Interviewer: The target is an HTH hxlR-type domain-containing protein: MKNKHYQDIPGCPVEVTLDLIDGRWKGVVLHQLLANDFLRFNELQRRLPGISQRLLTKQLRDLEAAGLVSRTVYAEVPPRVEYRLTDEGQSLQPVIEALSAWGRGRISRQQQESALT

The starting minibinder is: SEMKSIRKTFRGFLNELKAIKKSDRKALRKLFRDFRKVYREYMKNSKSKGVKAYAEAFDDYMLDQIGDVIDEDDDEDD

Structure prediction before any mutation:
């Protein structure tokens, strides 16, 4: 935190959110898990073109450590692993949807500008 | 049967996984590469949806357990 020494108050509350979901992939992982009750690793990777297996594993570990994703391992042979949002992860839905909506709008505006030239 | 064969083979991979120290990343990478060779053969050659579903569930588990030991240049989809 930038300002932790003064009053233990972050400099901007947006920093709290970004510290939890920063980078290229955490937001899109959360978006996929908002759209589905749960996903397995290979299902999630197929929905995120371009992410490596190593990188996806790291994202899921970070999101689990942040308390946003829960990982369930069912005692089967082989063990079945499912990823889903925690209650706190679910509460990010308006944030993730706002990011998505803004991104879609930007893409549409850029396409309209290209077509008018 | 093909289902009995895959269960026996993949149980062997589970036992190897349990025997390797988590700090031994080179051994874990080798285990994962060996597993993926067998996994890819089943996904390519098996005509059984049940065998393929079993193989994919196992791949999900292996990736969950040791997916972070894979180097970025590891070619998983030739």
């Amino acid at each position: 935190m930038k300002n932790k020494h003064y009053q233990d108050i972050p400099g901007c509350p947006v920093e709290v959110t970004l510290d939890l979901i920063d980078g290229r992939w955490k937001g899109v992982v959360l978006h996929q898990l908002l759209a589905n009750d749960f996903l397995r690793f290979n299902e999630l990777q197929r929905r995120l073109p371009g992410i490596s297996q190593r990188l996806l594993t790291k994202q899921l570990r970070d999101l689990e450590a942040a308390g946003l994703v829960s990982r369930t391992v069912y005692a089967e042979v082989p063990p079945r692993v499912e990823y889903r949002l925690t209650d706190e992860g679910q509460s990010l839905q308006p944030v993730i949807e706002a990011l998505s909506a803004w991104g879609r709008g930007r893409i549409s505006r850029q396409q309209q500008e290209s077509a008018l030239t | 049967s093909e289902m009995k064969s895959i269960r026996k083979t993949f149980r062997g991979f589970l036992n190897e996984l349990k025997a390797i120290k988590k700090s031994d990343r080179k051994a874990l990478r080798k285990l994962f590469r060996d597993f993926r060779k067998v996994y890819r053969e089943y996904m390519k050659n098996s005509k059984s949806k049940g065998v393929k579903a079993y193989a994919e569930a196992f791949d999900d588990y292996m990736l969950d357990q040791i997916g972070d030991v894979i180097d970025e240049d590891d070619d998983e989809d030739d």

All structures and effects on binding here are computed, not measured.

Does E56Q/F58L/Q65K give the binder better affinity than the starting design has?

Designer: No, predicted affinity is poorer, so the start remains our reference, the best design so far. In binder helix 3, E56 forms a salt bridge with target R46, F58 rests on target P78, and Q65 grazes target R61 and R71. The mutant cannot be placed reliably on the target. Neutralizing E56 may contribute, but the three effects are inseparable.

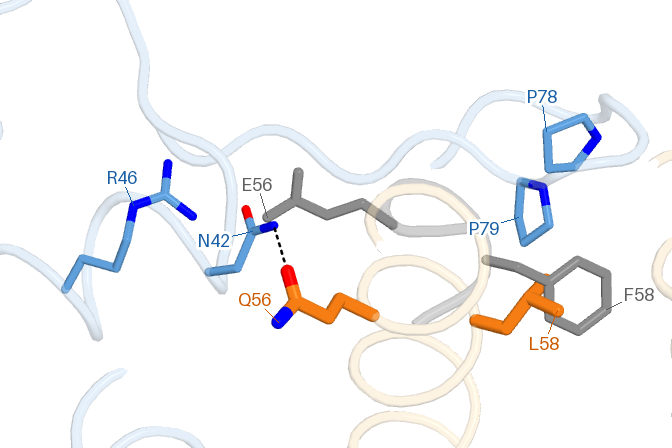
E56Q and F58L near target N42, R46, P78 and P79, with old side chains gray, new ones orange and target residues blue. In every panel, a dashed line is a polar contact in that particular model; the description keeps to bonds found in a majority of the models.

Interviewer: Does S5E/V38A/D59W hurt binding?

Designer: Yes, it hurts predicted binding, and the binder's placement is uncertain. Its S5 and V38, in helices 1 and 2, make no lasting target contact, while D59 in helix 3 hydrogen-bonds to target N42. Bulky tryptophan may suit that polar site badly, though the other replacements could share the blame.

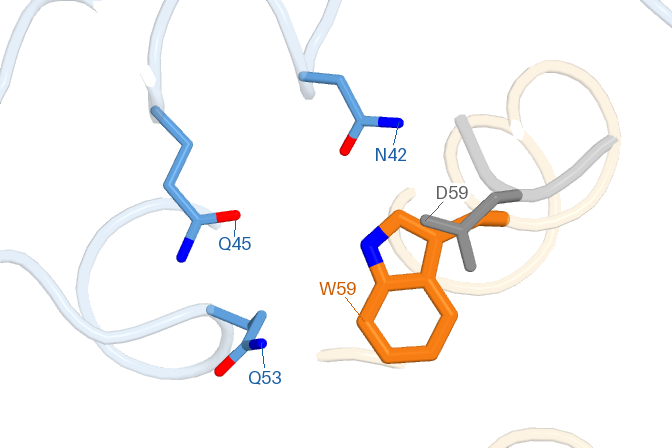
D59W with target N42, Q45 and Q53.

Interviewer: Does A57S do anything to binding at all?

Designer: Yes, it strengthens modelled binding, and this mutant becomes the reference. The helix 3 alanine only brushes target R40, P78 and P79; serine also brushes target R80. A small hydroxyl may suit this partly polar spot, though such light contacts hardly explain the gain.

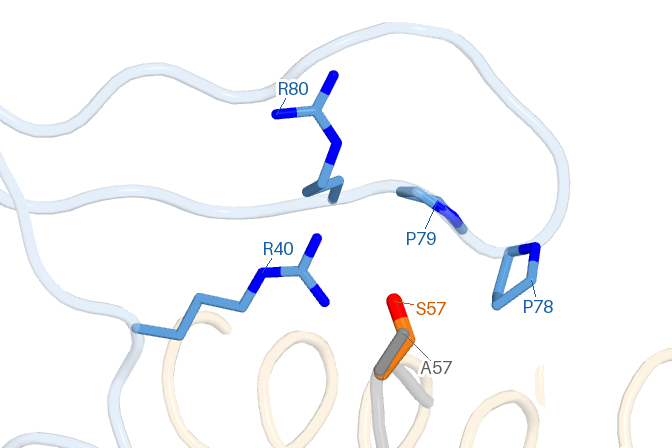
A57S with target R40, P78, P79 and R80.

Interviewer: What happens to binding if we go with R36S?

Designer: It is predicted to improve, so S36 is kept. R36 in binder helix 2 skims target Q53, whereas serine has no steady partner. Meanwhile, binder S57 gains a hydrogen bond to the backbone of target P79. Perhaps removing a long, positive side chain helps the binder settle against this arginine-rich surface.

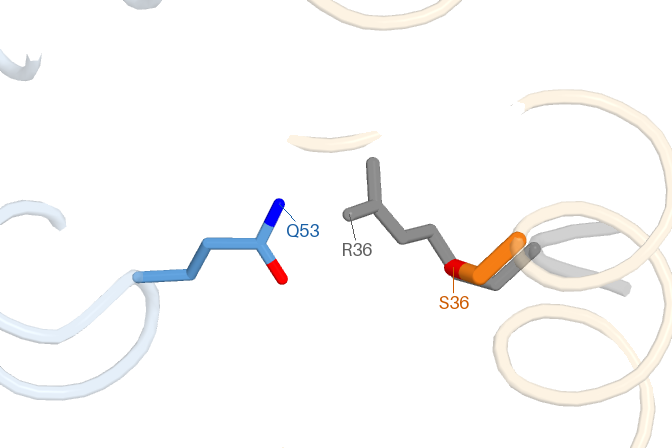
R36S beside target Q53.

Interviewer: Does V38A/E72D/D75E give better affinity than the reference has?

Designer: No, computed affinity is poorer. Shortening binder loop residue E72 removes a light touch on target R54, while positions 38 and 75 have no steady target contact either way. Binder D64 also loses its hydrogen bond to target Y83, and binder D68 its salt bridge to target R61. Which replacement is responsible is unclear.

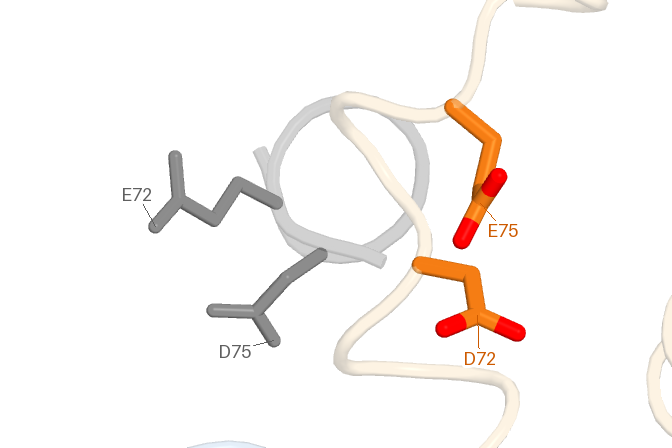
D75E and E72D, with the old binder laid onto the new pose and no target residue close enough to draw.

Interviewer: Does Y54F/F58W/D73S hurt binding?

Designer: Yes, predicted binding suffers. Both helix 3 rings still lie against target P78, and binder loop position 73 stays out of contact. However, the binder loses the S57 bond to target P79, Y61 packing against target V81, and the D68 salt bridge to target R61, which suggests a shift in how the helix sits.

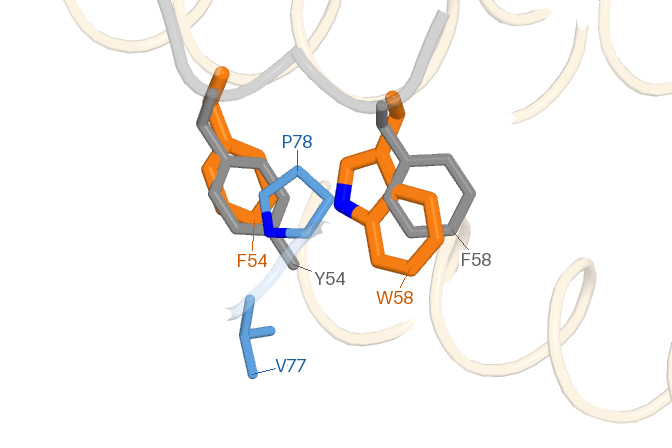
Y54F and F58W with target V77 and P78.

Interviewer: Does R25E/Y54F/E72D affect binding at all?

Designer: Yes, it greatly weakens modelled binding, leaving no dependable pose. The binder loses the hydroxyl of Y54, whose side chain meets target P78, and shortens E72 near target R54. R25E reverses a charge in helix 2, outside the interface. Those contacts don't explain so large a drop.

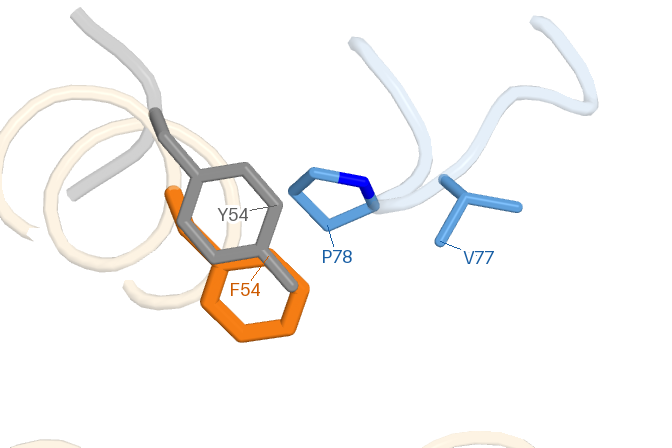
Y54F beside target V77 and P78.

Interviewer: What happens with Y54F/F58W/D59S?

Designer: Predicted binding is roughly unchanged, so the reference stays. Binder F54 still meets target P78, W58 spreads across target P78 and P79, and S59 preserves the hydrogen bond to target N42. The broader ring contact may offset losses elsewhere, including hydrogen bonds to target P79 and Y83.

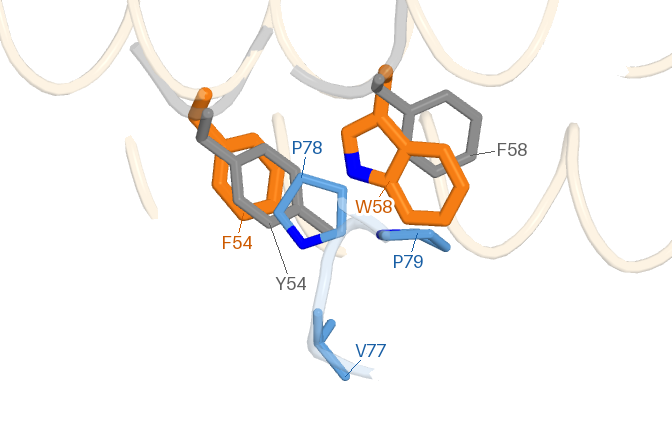
F58W and Y54F with target V77, P78 and P79.

Interviewer: Does D60Y improve on the reference's affinity?

Designer: No, expected affinity is far poorer, with no reliable placement. D60 in binder helix 3 forms a salt bridge with target R40, sits against target F41, and hydrogen-bonds to both the backbone and side chain of target N42. Tyrosine is neutral and much larger, so it probably cannot reproduce that compact network.

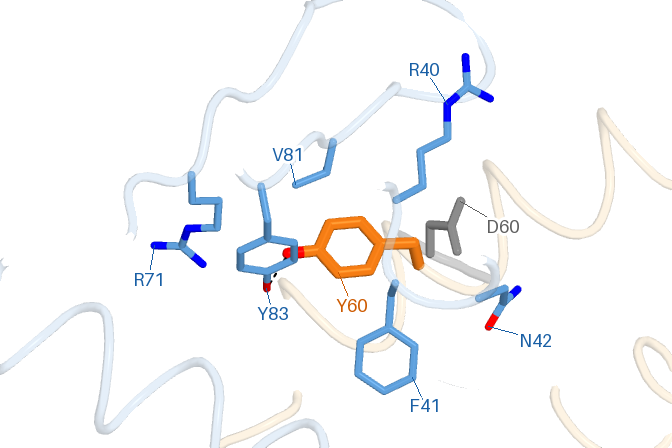
D60Y among target R40, F41, N42, R71, V81 and Y83.

Interviewer: Does G67L hurt binding?

Designer: Yes, it severely hurts predicted binding. Binder G67, in helix 3, only lightly touches target T57 and R61, yet the mutant finds no convincing pose. Glycine may allow a close approach that leaves no room for leucine.

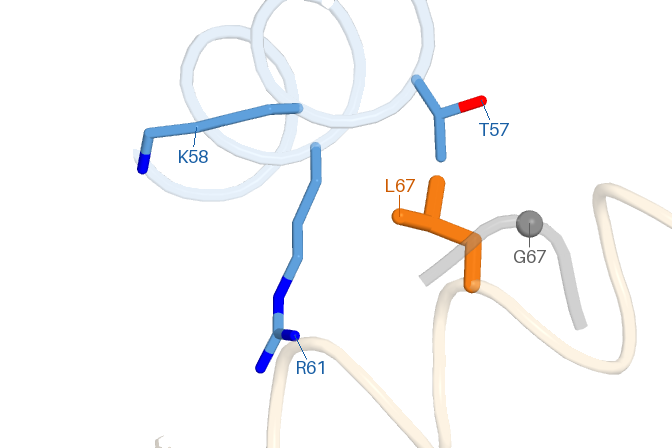
G67L near target T57, K58 and R61.

Interviewer: Does D60Y/D68Q/I70D do anything to binding?

Designer: Yes, computed binding is much weaker, and the pose is uncertain. Besides replacing binder D60, this neutralizes D68, which pairs with target R61, and puts a charge at loop residue I70, which lies against target Q53 and R54. D60Y is very damaging alone, so this says little about the other two.

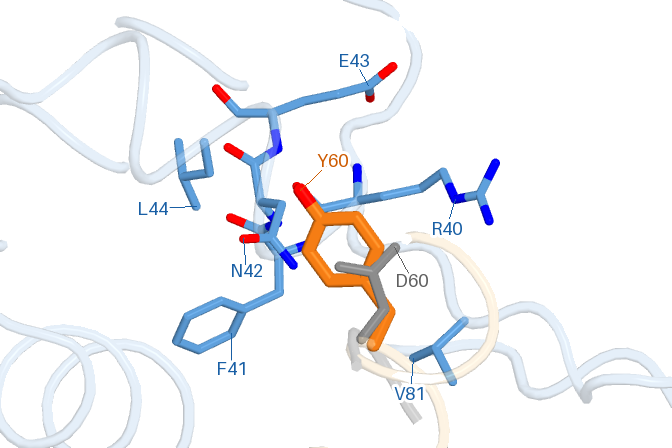
D60Y, with the mutant laid onto the earlier design's pose, near target R40, F41, N42 and V81.

Interviewer: What happens if we go back with S57A?

Designer: Binding is predicted to get weaker, so serine stays. In the reference, binder S57 hydrogen-bonds to target R40 and the backbone of target P79. Alanine loses both bonds and merely grazes target P78 and P79. That supports the hydroxyl as the reason for the earlier gain.

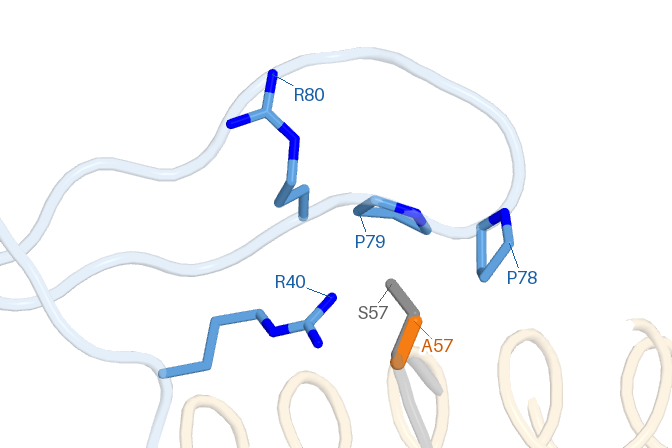
S57A with target R40, P78, P79 and R80.

Interviewer: Does F58I give better affinity?

Designer: No, predicted affinity is about equal, and the reference keeps F58. Isoleucine also rests on target P78, so a nonpolar side chain without a ring seems adequate. A few contacts disappear elsewhere, while binder L63 gains a backbone hydrogen bond with target R61.

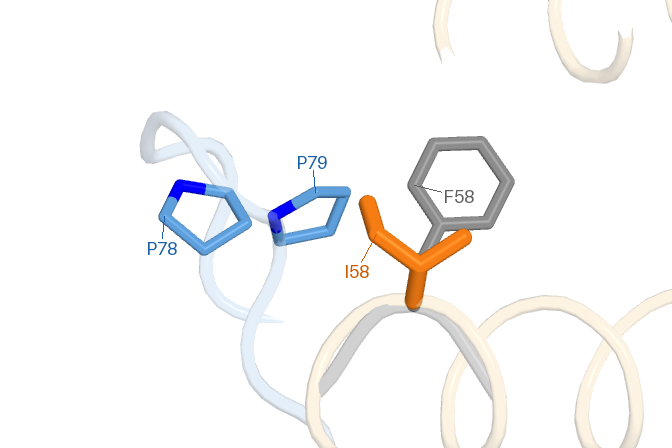
F58I beside target P78 and P79.

Interviewer: Does F13Y/L14G/F58W hurt binding?

Designer: No, it helps in the prediction, and all three replacements enter the reference. Binder W58 covers target P79 as well as P78, although the S57 bond to that backbone disappears. Helix 1 positions 13 and 14 make no steady target contact before or after. Broad rings stack well on prolines, but earlier mutants containing W58 show no gain, so it cannot take sole credit.

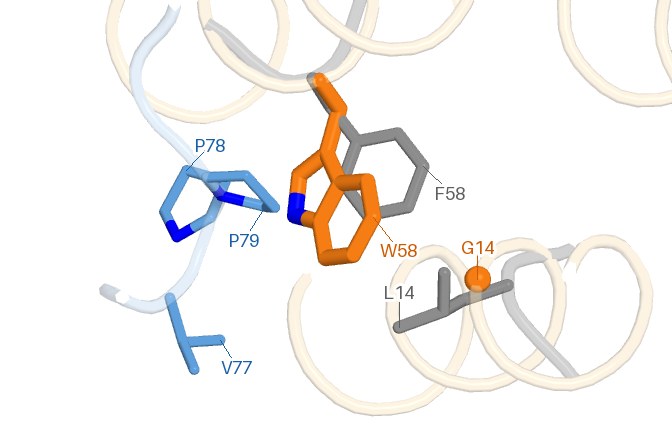
F58W and L14G with target V77, P78 and P79.

Interviewer: Does N15K change binding at all?

Designer: Yes, it weakens modelled binding. Neither side chain at this helix 1 position engages the target, yet binder D68 loses its salt bridge to target R61, and binder I70 its backbone hydrogen bond to target R54. The effect looks indirect, and its cause is unclear.

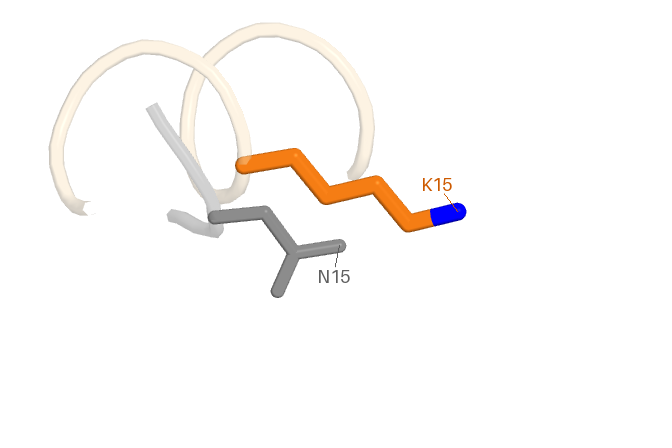
N15K, with no target residue close enough to draw.

Interviewer: What happens with D59S alone?

Designer: Nothing really; computed binding is roughly unchanged, and D59 stays. Serine keeps the hydrogen bond to target N42, though binder Y61 loses contact with target V81. Hydrogen bonding seems to matter more than charge here.

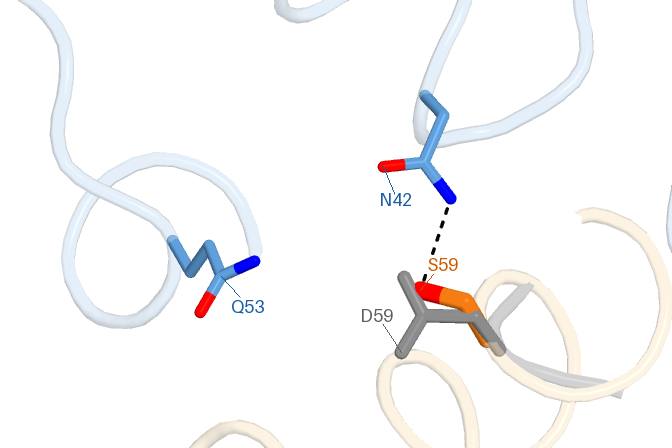
D59S with target N42 and Q53.

Interviewer: Does E56Y/Y61W/D64Q give better affinity than the reference has?

Designer: No, predicted affinity is far poorer, without a trustworthy pose. In helix 3, binder E56 pairs with target R46, and Y61 nestles against target V73, P79 and V81. Binder D64 forms a salt bridge with target R71 and a hydrogen bond with target Y83. Removing two acids or enlarging the ring could each be costly.

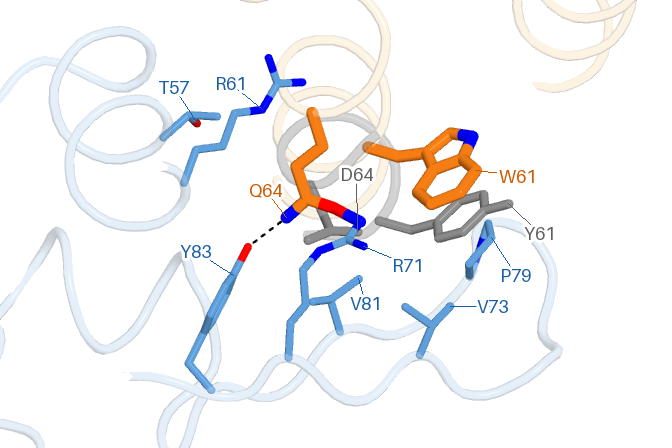
D64Q and Y61W among target R61, R71, V73, P79, V81 and Y83.

Interviewer: Does I70L hurt binding?

Designer: Yes, it is predicted to hurt. Leucine still lies against target Q53 and R54, but the binder loop loses its backbone hydrogen bond to that arginine. Isoleucine branches closer to the backbone, which may hold the loop in a more suitable shape.

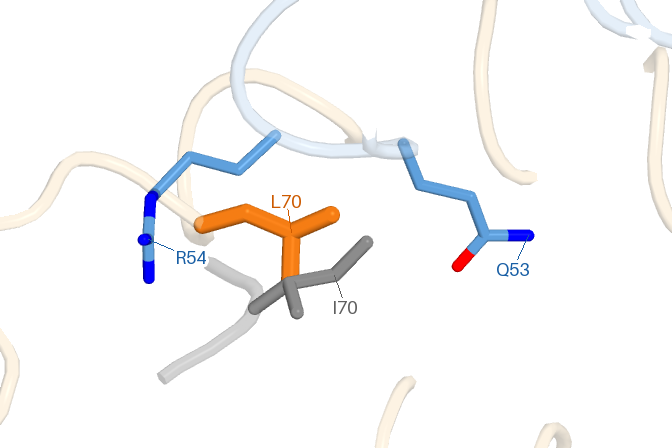
I70L beside target Q53 and R54.

Interviewer: Does R11I/A19S/G50K do anything to binding?

Designer: Yes, it strengthens predicted binding, and this becomes the reference. In binder helix 1, I11 touches target V77, as arginine does. Binder positions 19 and 50, in helices 1 and 3, have no steady target contact either way. Nonpolar isoleucine plausibly suits valine better, but no mutant isolates that replacement.

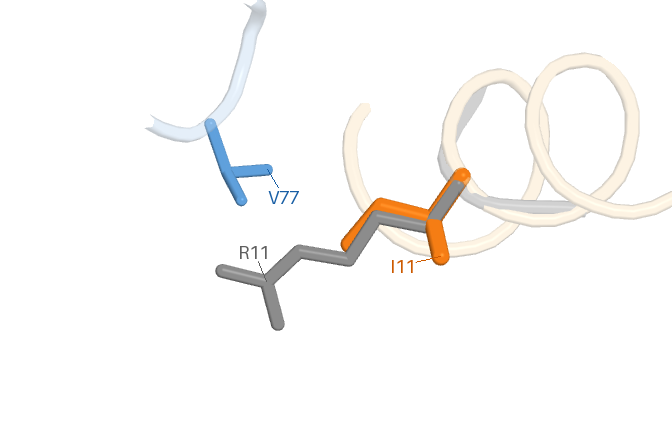
R11I beside target V77.

Interviewer: Which design comes out best overall?

Designer: That last mutant, predicted to bind far better than the start, with a confidently modelled interface. It carries R11I/F13Y/L14G/A19S/R36S/G50K/A57S/F58W.

Its sequence is: SEMKSIRKTFIGYGNELKSIKKSDRKALRKLFRDFSKVYREYMKNSKSKKVKAYAESWDDYMLDQIGDVIDEDDDEDD

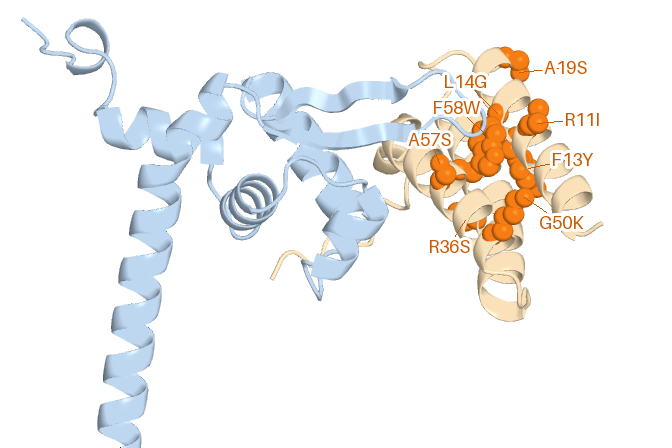
The final complex, with the target pale blue, the binder pale orange and side chains that differ from the start as orange spheres.

Interviewer: So what does this target want from a binder?

Designer: The predictions favor an interface carried by helix 3, with acids facing the target's arginines and polar groups: binder D60 at target F41 and N42, E56 at target R46, and D64 at target R71 and Y83. Of these, only D60 is tested alone. They also favor a small hydroxyl at binder position 57 and a small hydrogen-bonding side chain at 59.

Nonpolar contacts complete the modelled fit. Binder Y54, W58 and Y61 cover the target's P78, P79, V73 and V81, with isoleucine tolerated in place of phenylalanine at 58. Binder I11 meets target V77, L63 meets target F41, and I70 meets target Q53. The predictions prefer serine to arginine at binder position 36, and argue against bulk at 60 or 67, leucine at 70 and lysine at 15.